The target was methylisocitrate lyase.

Target sequence: MIEDQVSPKRCGHTKGKAVVGRDEAFRHVRAACNARDRGRDIVIMARTDARGTDSFEEAIYRCQKFREIGADITFLEAPQSIEEMKEYCRQVEGPKLANMLEYGQTPILPPKELEAMGYSIAAYPLTLLSASIKAQQEALRRLAAEEPVDELIVDFAECRRVVGFDDYYELEEKYKGNFED

Starting binder: MDEDERRLSELRVPGLDEDGELFAFYAKFSPNVAVIAVLNAETPEAQRDLNRALRAVVKRWRRRH

The predicted pose of the binder on its target:
Amino acid sequence: MIEDQVSPKRCGHTKGKAVVGRDEAFRHVRAACNARDRGRDIVIMARTDARGTDSFEEAIYRCQKFREIGADITFLEAPQSIEEMKEYCRQVEGPKLANMLEYGQTPILPPKELEAMGYSIAAYPLTLLSASIKAQQEALRRLAAEEPVDELIVDFAECRRVVGFDDYYELEEKYKGNFED
Amino acid sequence: MDEDERRLSELRVPGLDEDGELFAFYAKFSPNVAVIAVLNAETPEAQRDLNRALRAVVKRWRRRH
Repeated sequence: MIEDQVSPKRCGHTKGKAVVGRDEAFRHVRAACNARDRGRDIVIMARTDARGTDSFEEAIYRCQKFREIGADITFLEAPQSIEEMKEYCRQVEGPKLANMLEYGQTPILPPKELEAMGYSIAAYPLTLLSASIKAQQEALRRLAAEEPVDELIVDFAECRRVVGFDDYYELEEKYKGNFED
Repeated sequence: MDEDERRLSELRVPGLDEDGELFAFYAKFSPNVAVIAVLNAETPEAQRDLNRALRAVVKRWRRRH
């Protein structure tokens, strides 16, 4: 993924983030597309954060240019309404990613509605982390209160299966040399 | 369903990557949209699975257009 933010992603309520200028953003996407075209086995997804830093119209313009340069997928971060999401899908050709962040600025929609708008990907980058945090918080509260945790956890057999997954598959795959990608 | 989509369907269970870090990658492919959920996306294993899923999306999109 290629993005136009100036610095690494910041968590939480950070304000004042900026995007790089158009020429630099397009240069980065062009360089990535050139590497792919020279034989790198990569998919070029070009992300813009210009909706939050500049305007929706700037974000659309950048996504259109990313497609013209040769990006495989565009990713307009943080549209602020269903109308903006529909307009993005109408104005930008090609596969598009909807970033479904719980408690974020973008409306959360079912995959069928996203599909009907023209999205190709519904991504959930926070759901598993947020669920894990909530589960761990309750388990810790019960331990501190000297309460049972049994209903909150998997049993030992399932725990071993998940954390010992490589050993299990290594034994299962020893007949074949095709267990790797 | 192509080979990348088939492999990603087999990787829906949480597990450890090559460095022993816990990750999860989930993908569900319908004809026109892929639903993707991830835990610890920065791990090499999750990045490889993400790249495979994105390639499958591009292939499906091209078949329709």

All structures and binding outcomes here were predicted by computer, and none was checked by experiment.

## Step 1: R55N

Binder R55, in the second helix, formed a salt bridge with target D41 and lay against target V43. With R55N, predicted binding came out about equal to that of the starting design, which remained the current lead. Asparagine kept the V43 contact but lost the bridge, suggesting that this charge pair contributed little.

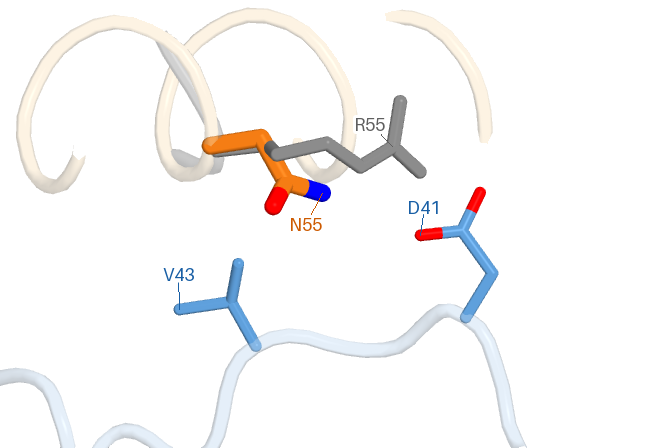
R55N beside target D41 and V43, with the old side chain in gray, the new one in orange and target residues in blue. Each close-up shows one of several predicted models, with close polar atoms joined by dashes; the text counts only contacts that most of the models share.

## Step 2: A34N, V38A, R48I, L54I

In the binder's third strand, A34 made backbone hydrogen bonds with target S120 and A122, and V38 grazed target Y124, P125 and L128. In the second helix, L54 rested on target V43 and I73, while R48 had no lasting partner.

These substitutions were predicted to reduce affinity sharply relative to the current lead. The variant could not be placed reliably on the target, so there were no new contacts to read, and no single substitution could be blamed.

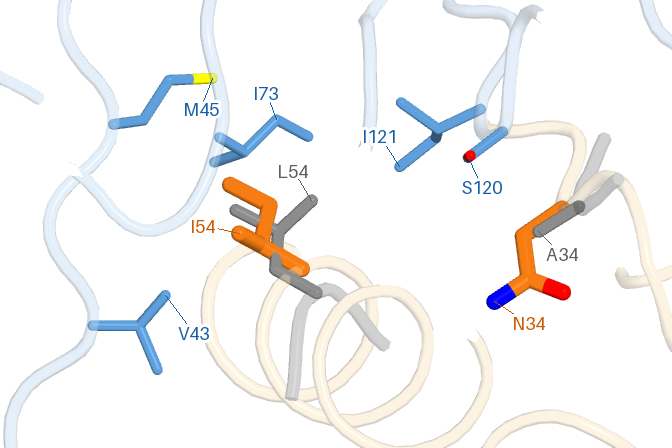
L54I and A34N with target V43, M45, I73, S120 and I121.

## Step 3: V38K

Next, binder V38, lightly touching target Y124, P125 and L128, became lysine. With V38K, the modelled binder held the target less firmly than the current lead did. Lysine brushed the same residues, and binder L54 even gained a contact with target M45, so the contacts did not explain the drop. A charge may have been unwelcome beside this largely nonpolar patch.

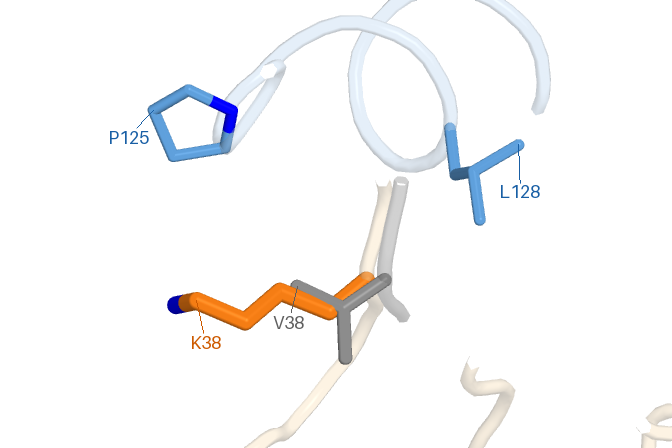
V38K near target P125 and L128.

## Step 4: D17E, N32L, A34G, R52Q

Binder loop residue N32 touched and hydrogen-bonded to target E115, and A34 paired with the backbone of target S120 and A122. Binder D17 and R52 had no consistent contacts.

This set was judged likely to be highly detrimental to binding, and the current lead stayed. No dependable binding pose emerged. Leucine cannot make asparagine's side-chain hydrogen bond and glycine tends to loosen strands, but neither effect was tested alone.

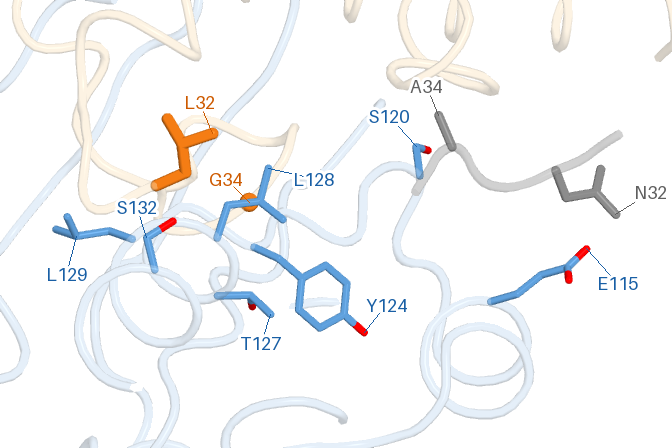
N32L and A34G, laid onto the earlier design's pose, with target residues including E115, S120 and Y124.

## Step 5: V13I, L39I, R48E, R55Y

Binder V13, in a loop, skimmed target R161, and L39, in the third strand, sat against target L128 and L129. Binder R48 had no regular partner, and R55 bridged to target D41 beside V43.

With these substitutions, computed binding came out weaker than for the current lead. Binder I13 gained packing and a backbone hydrogen bond with target V162, A37 reached target L128, and Y55 lay against D41 and V43 without a salt bridge. However, I39 lost L129, and binder L16 lost target V163. Those nonpolar losses may have outweighed the gains.

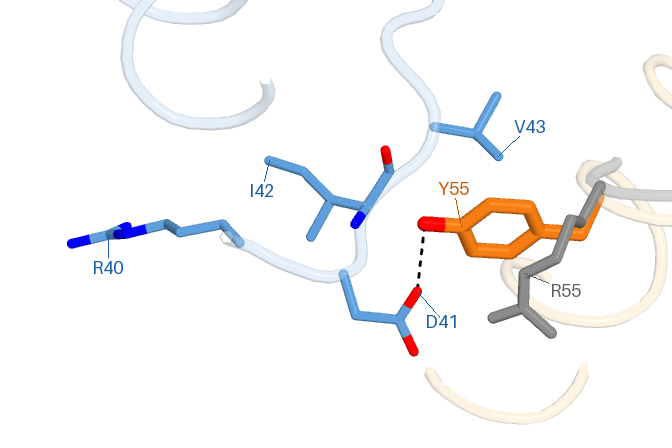
R55Y with target R40, D41, I42 and V43.

## Step 6: I36Y

Binder I36, in the third strand, touched target I121 and made backbone hydrogen bonds with target A122 and Y124. I36Y was predicted to reduce affinity compared with the current lead. The backbone bonds survived, the side chain met target A123 instead of I121, and binder V57 picked up target S120. The bulky ring and its hydroxyl perhaps fitted this nonpolar spot poorly.

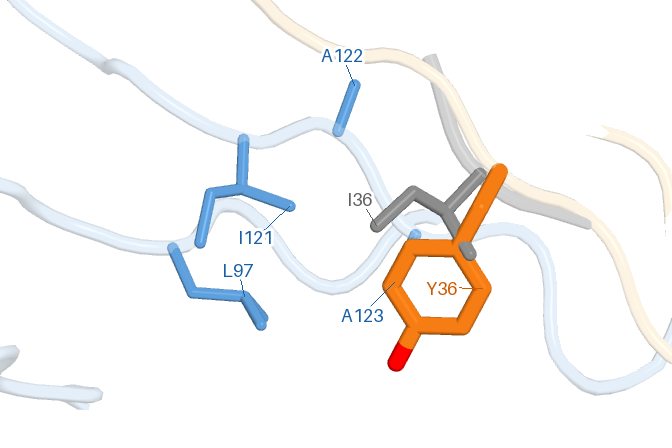
I36Y among target L97, I121, A122 and A123.

## Step 7: A34L

Binder A34, bonded through its backbone to target S120 and A122, was replaced by leucine. With A34L, the binder was predicted to hold the target more firmly, and this design became the current lead.

Leucine kept the same bonds and added no direct contact. The gains appeared nearby: binder S30 and V33 reached target P111, and V33 also met target A122. The larger side chain may have helped seat the preceding loop.

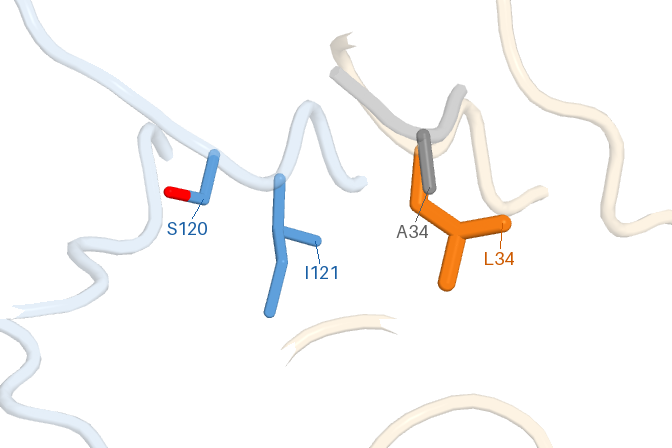
A34L next to target S120 and I121.

## Step 8: L16F, N32D, V35L, R55Q

Binder L16, in the first strand, touched target V163, and V35, in the third, touched target P111 and Y124. Binder N32 hydrogen-bonded to target E115, and R55 paired with target D41.

Relative to the current lead, the combination was expected to be detrimental to binding. F16 lost V163, both L35 and binder S30 lost P111, and D32 placed a negative charge beside E115. Q55 hydrogen-bonded to D41. Lost packing and charge repulsion were both plausible causes.

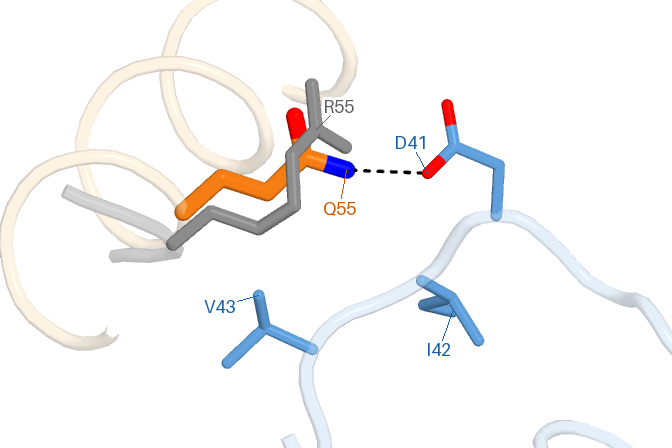
R55Q with target D41, I42 and V43.

## Step 9: A41P

Binder A41 sat in a loop without steady contact with the target. With A41P, predicted binding came out about level with the current lead, which was retained. Proline made no steady contact either, and the loop apparently tolerated its rigid ring.

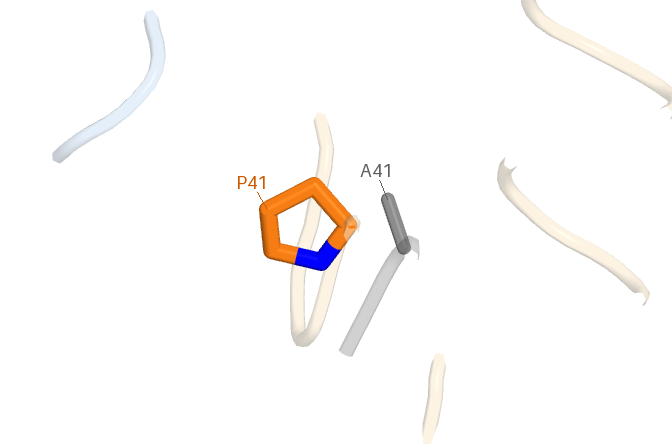
A41P, with no target residue close enough to draw.

## Step 10: P14I, A41P, L50I, N51H

Binder P14, in a loop, only brushed target V162. N51, in the second helix, hydrogen-bonded to the backbone of target D41 and V43. Binder A41 and L50 had no stable partners.

Together, the substitutions were predicted to enhance affinity, and all were carried into the current lead. I14 now rested against V162, while H51 lay on D41 and kept only the bond to that residue's backbone. Binder I36 moved from target I121 to A123, and binder R64 lost a salt bridge with target E115. Added packing at 14 and 51 could explain the gain, though neither was isolated; A41P alone had been neutral.

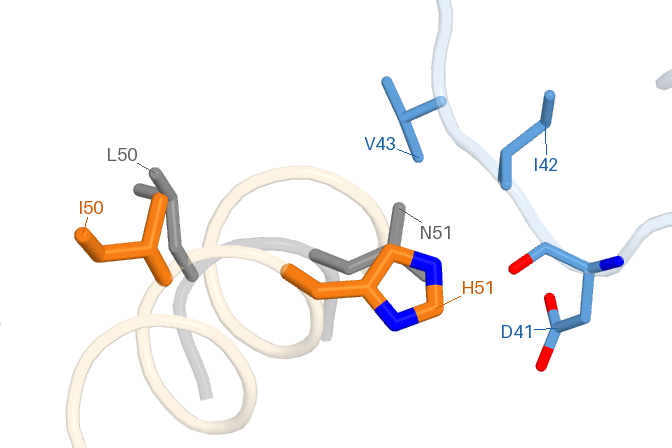
N51H and L50I near target D41, I42 and V43.

## Step 11: A37S

Binder A37, in the third strand, contacted target L128. With A37S, the modelled binder held the target about as firmly as the current lead, so alanine stayed. Serine kept L128, touched target Y124 and hydrogen-bonded to its backbone, and the bridge from binder R64 to target E115 returned. The new polar bonds may only have repaid the cost of shedding water.

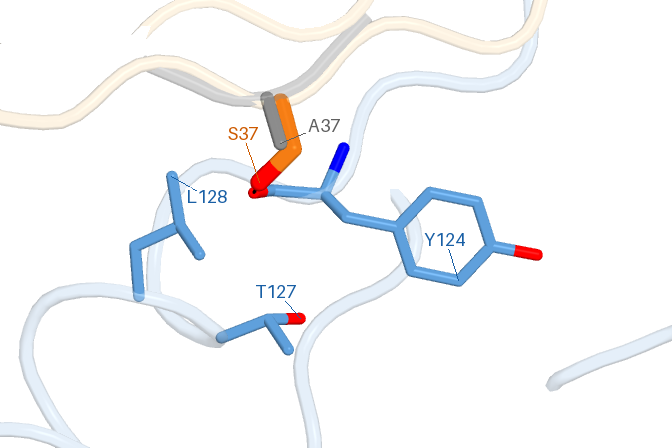
A37S with target Y124, T127 and L128.

## Step 12: P31G

Binder P31, in the loop before the third strand, made glancing contact with target E115. P31G was likely neutral for binding and was not adopted. Glycine remained just as peripheral, although binder N32 gained a backbone hydrogen bond to E115. The loop did not seem to need proline's stiffness.

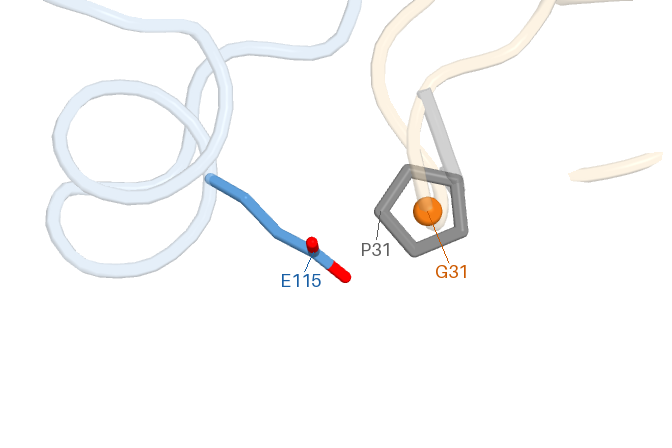
P31G near target E115.

## Step 13: L8V, S30D, V33I, T43V

Binder S30 touched target P111, and V33, in the same loop, lay against target E115, S120, I121 and A122. Binder L8 and T43 had no persistent contacts.

With this set, computed binding came out about equal to that of the current lead, which stood. I33 added target P111, L114 and Y119 but lost A122, and binder L34 reached I121. Meanwhile, D30 only skimmed P111 and E115, and binder N32 no longer rested against E115. Gains and losses may have cancelled.

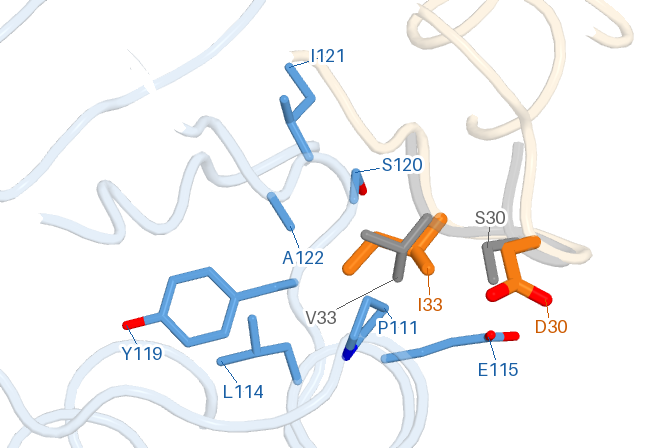
V33I and S30D with target residues including P111, L114, E115 and I121.

## Step 14: A27G

Binder A27, in the second strand, had no regular contact with the target. A27G was predicted to preserve affinity, and the current lead was unchanged. Glycine found no partner either, so the missing methyl group apparently mattered little to the interface.

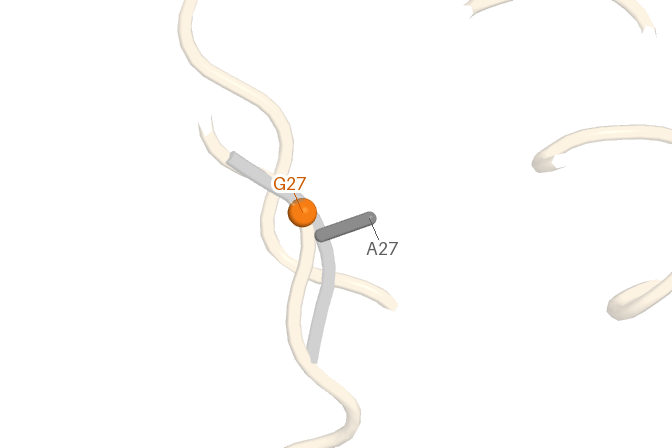
A27G, with no target residue near enough to show.

## Step 15: V33A, L34I, V35Y, R55E

Binder V33 lay against target E115 and S120 through A122, L34 paired with the backbone of target S120 and A122, and V35 touched target P111 and Y124. Binder R55 bridged to target D41.

With these substitutions, the modelled binder held the target far less firmly, and the set was dropped. A33 lost I121 and A122, while I34 kept its backbone bonds and touched I121. Y35 gave up Y124, met A122 and hydrogen-bonded to E115, as did binder S30 and N32. E55 put like charges together at D41, and binder H51 lost its bond there. Binder S30 and I36 also lost packing. Repulsion and disturbed packing probably outweighed the new hydrogen bonds.

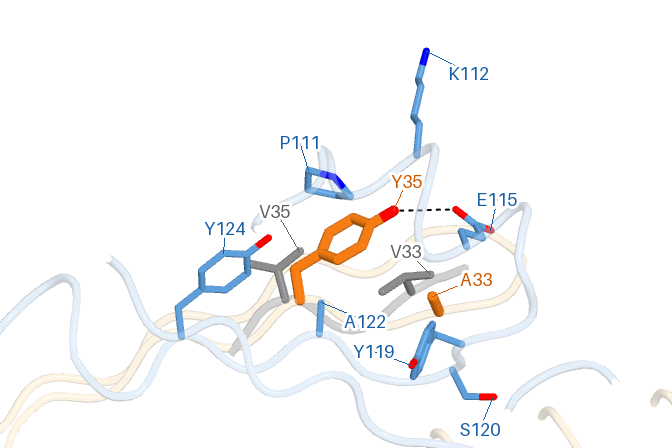
V33A and V35Y with target residues including P111, E115, A122 and Y124.

## Step 16: A37V

Binder A37, against target L128, was next changed to valine. Relative to the current lead, A37V was expected to be neutral for binding, and it was not kept. Valine touched both L128 and target Y124, while binder I36 shifted from target A123 back to I121. As with serine, there seemed to be room for a little more bulk but no reward for it.

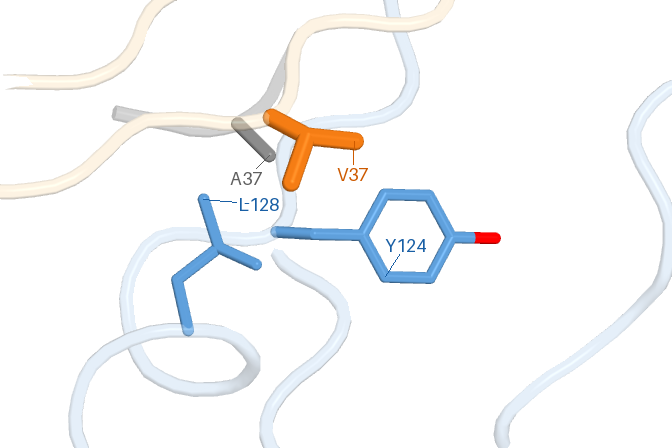
A37V beside target Y124 and L128.

## Step 17: L16Y, A24I, L34M, W61Y

Binder L16 touched target V163, A24 in the second strand grazed target L128, and L34 paired with target S120 and A122. W61, in the second helix, covered target G94 and P95.

With these substitutions, predicted binding came out about the same, leaving the current lead in place. Y16, M34 and Y61 kept their predecessors' contacts, Y61 added a hydrogen bond to the G94 backbone, and I24 settled against L128. Binder R12 bonded to the backbone of target R161, H51 traded target D41 for V43, and I36 traded target A123 for I121. Keeping the main contacts probably made the set tolerable.

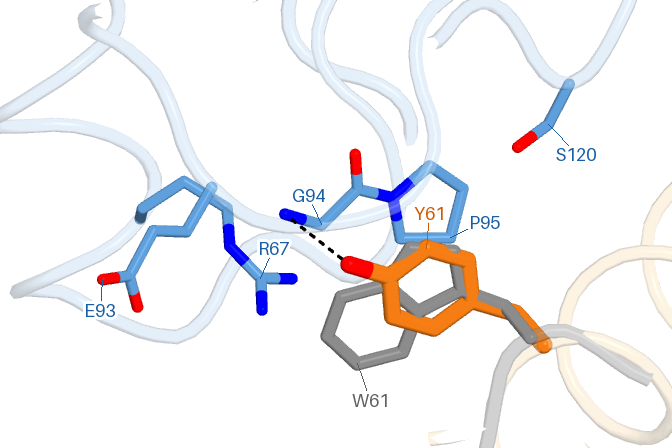
W61Y with target residues including G94 and P95.

## Step 18: S30A

Binder S30 rested against target P111. S30A, compared with the current lead, was predicted to preserve affinity and was not adopted. Alanine made the same contact, suggesting that the hydroxyl was dispensable.

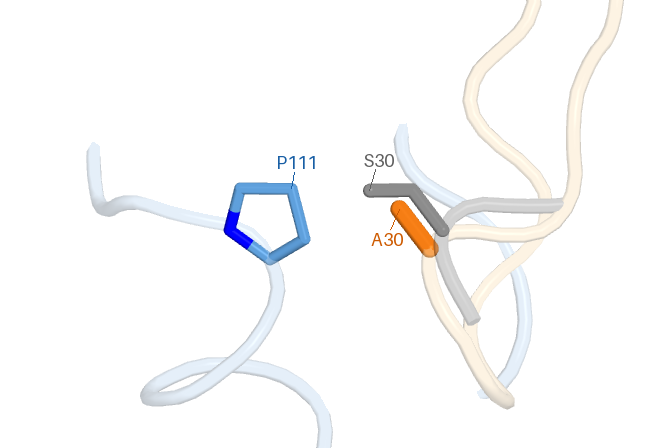
S30A beside target P111.

## What the predictions favored

The best design came from step 10 and carried P14I, A34L, A41P, L50I and N51H. Its modelled interface was confident, and its predicted binding was far better than at the start.

Final binder: MDEDERRLSELRVIGLDEDGELFAFYAKFSPNVLVIAVLNPETPEAQRDIHRALRAVVKRWRRRH

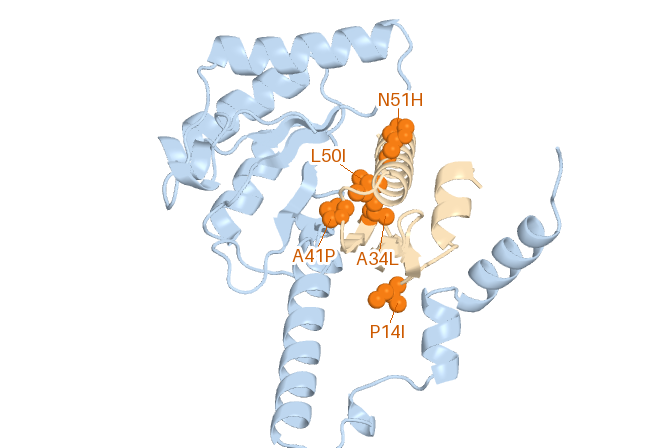
The final complex, with the target in pale blue, the binder in pale orange and side chains that differ from the start as orange spheres.

The predictions favored a binder strand paired with the target's backbone from S120 to Y124, through binder positions 34 and 36. Leucine at 34 was the only substitution that helped alone, and methionine was tolerated in a combination. Around it, the favored side chains were nonpolar and moderate in size: valine or isoleucine at 33, V35 against target P111 and Y124, isoleucine at 36, a small residue at 37, and L39 against target L128 and L129.

On one flank, binder I14 and L16 covered target V162 and V163. On the other, the second helix set nonpolar L54, V57 and V58 against target V43, M45, I73 and I121, with an aromatic residue at 61 over target G94 and P95. Binder N32, H51, R55 and R62 supplied polar partners for target E115, D41 and D72, though the salt bridge at 55 appeared optional.

The predictions argued against tyrosine at 36 and lysine at 38. Less certainly, because they appeared only in combinations, they disfavored asparagine or glycine at 34, larger residues at 35, and acidic residues at 32 and 55, facing target E115 and D41.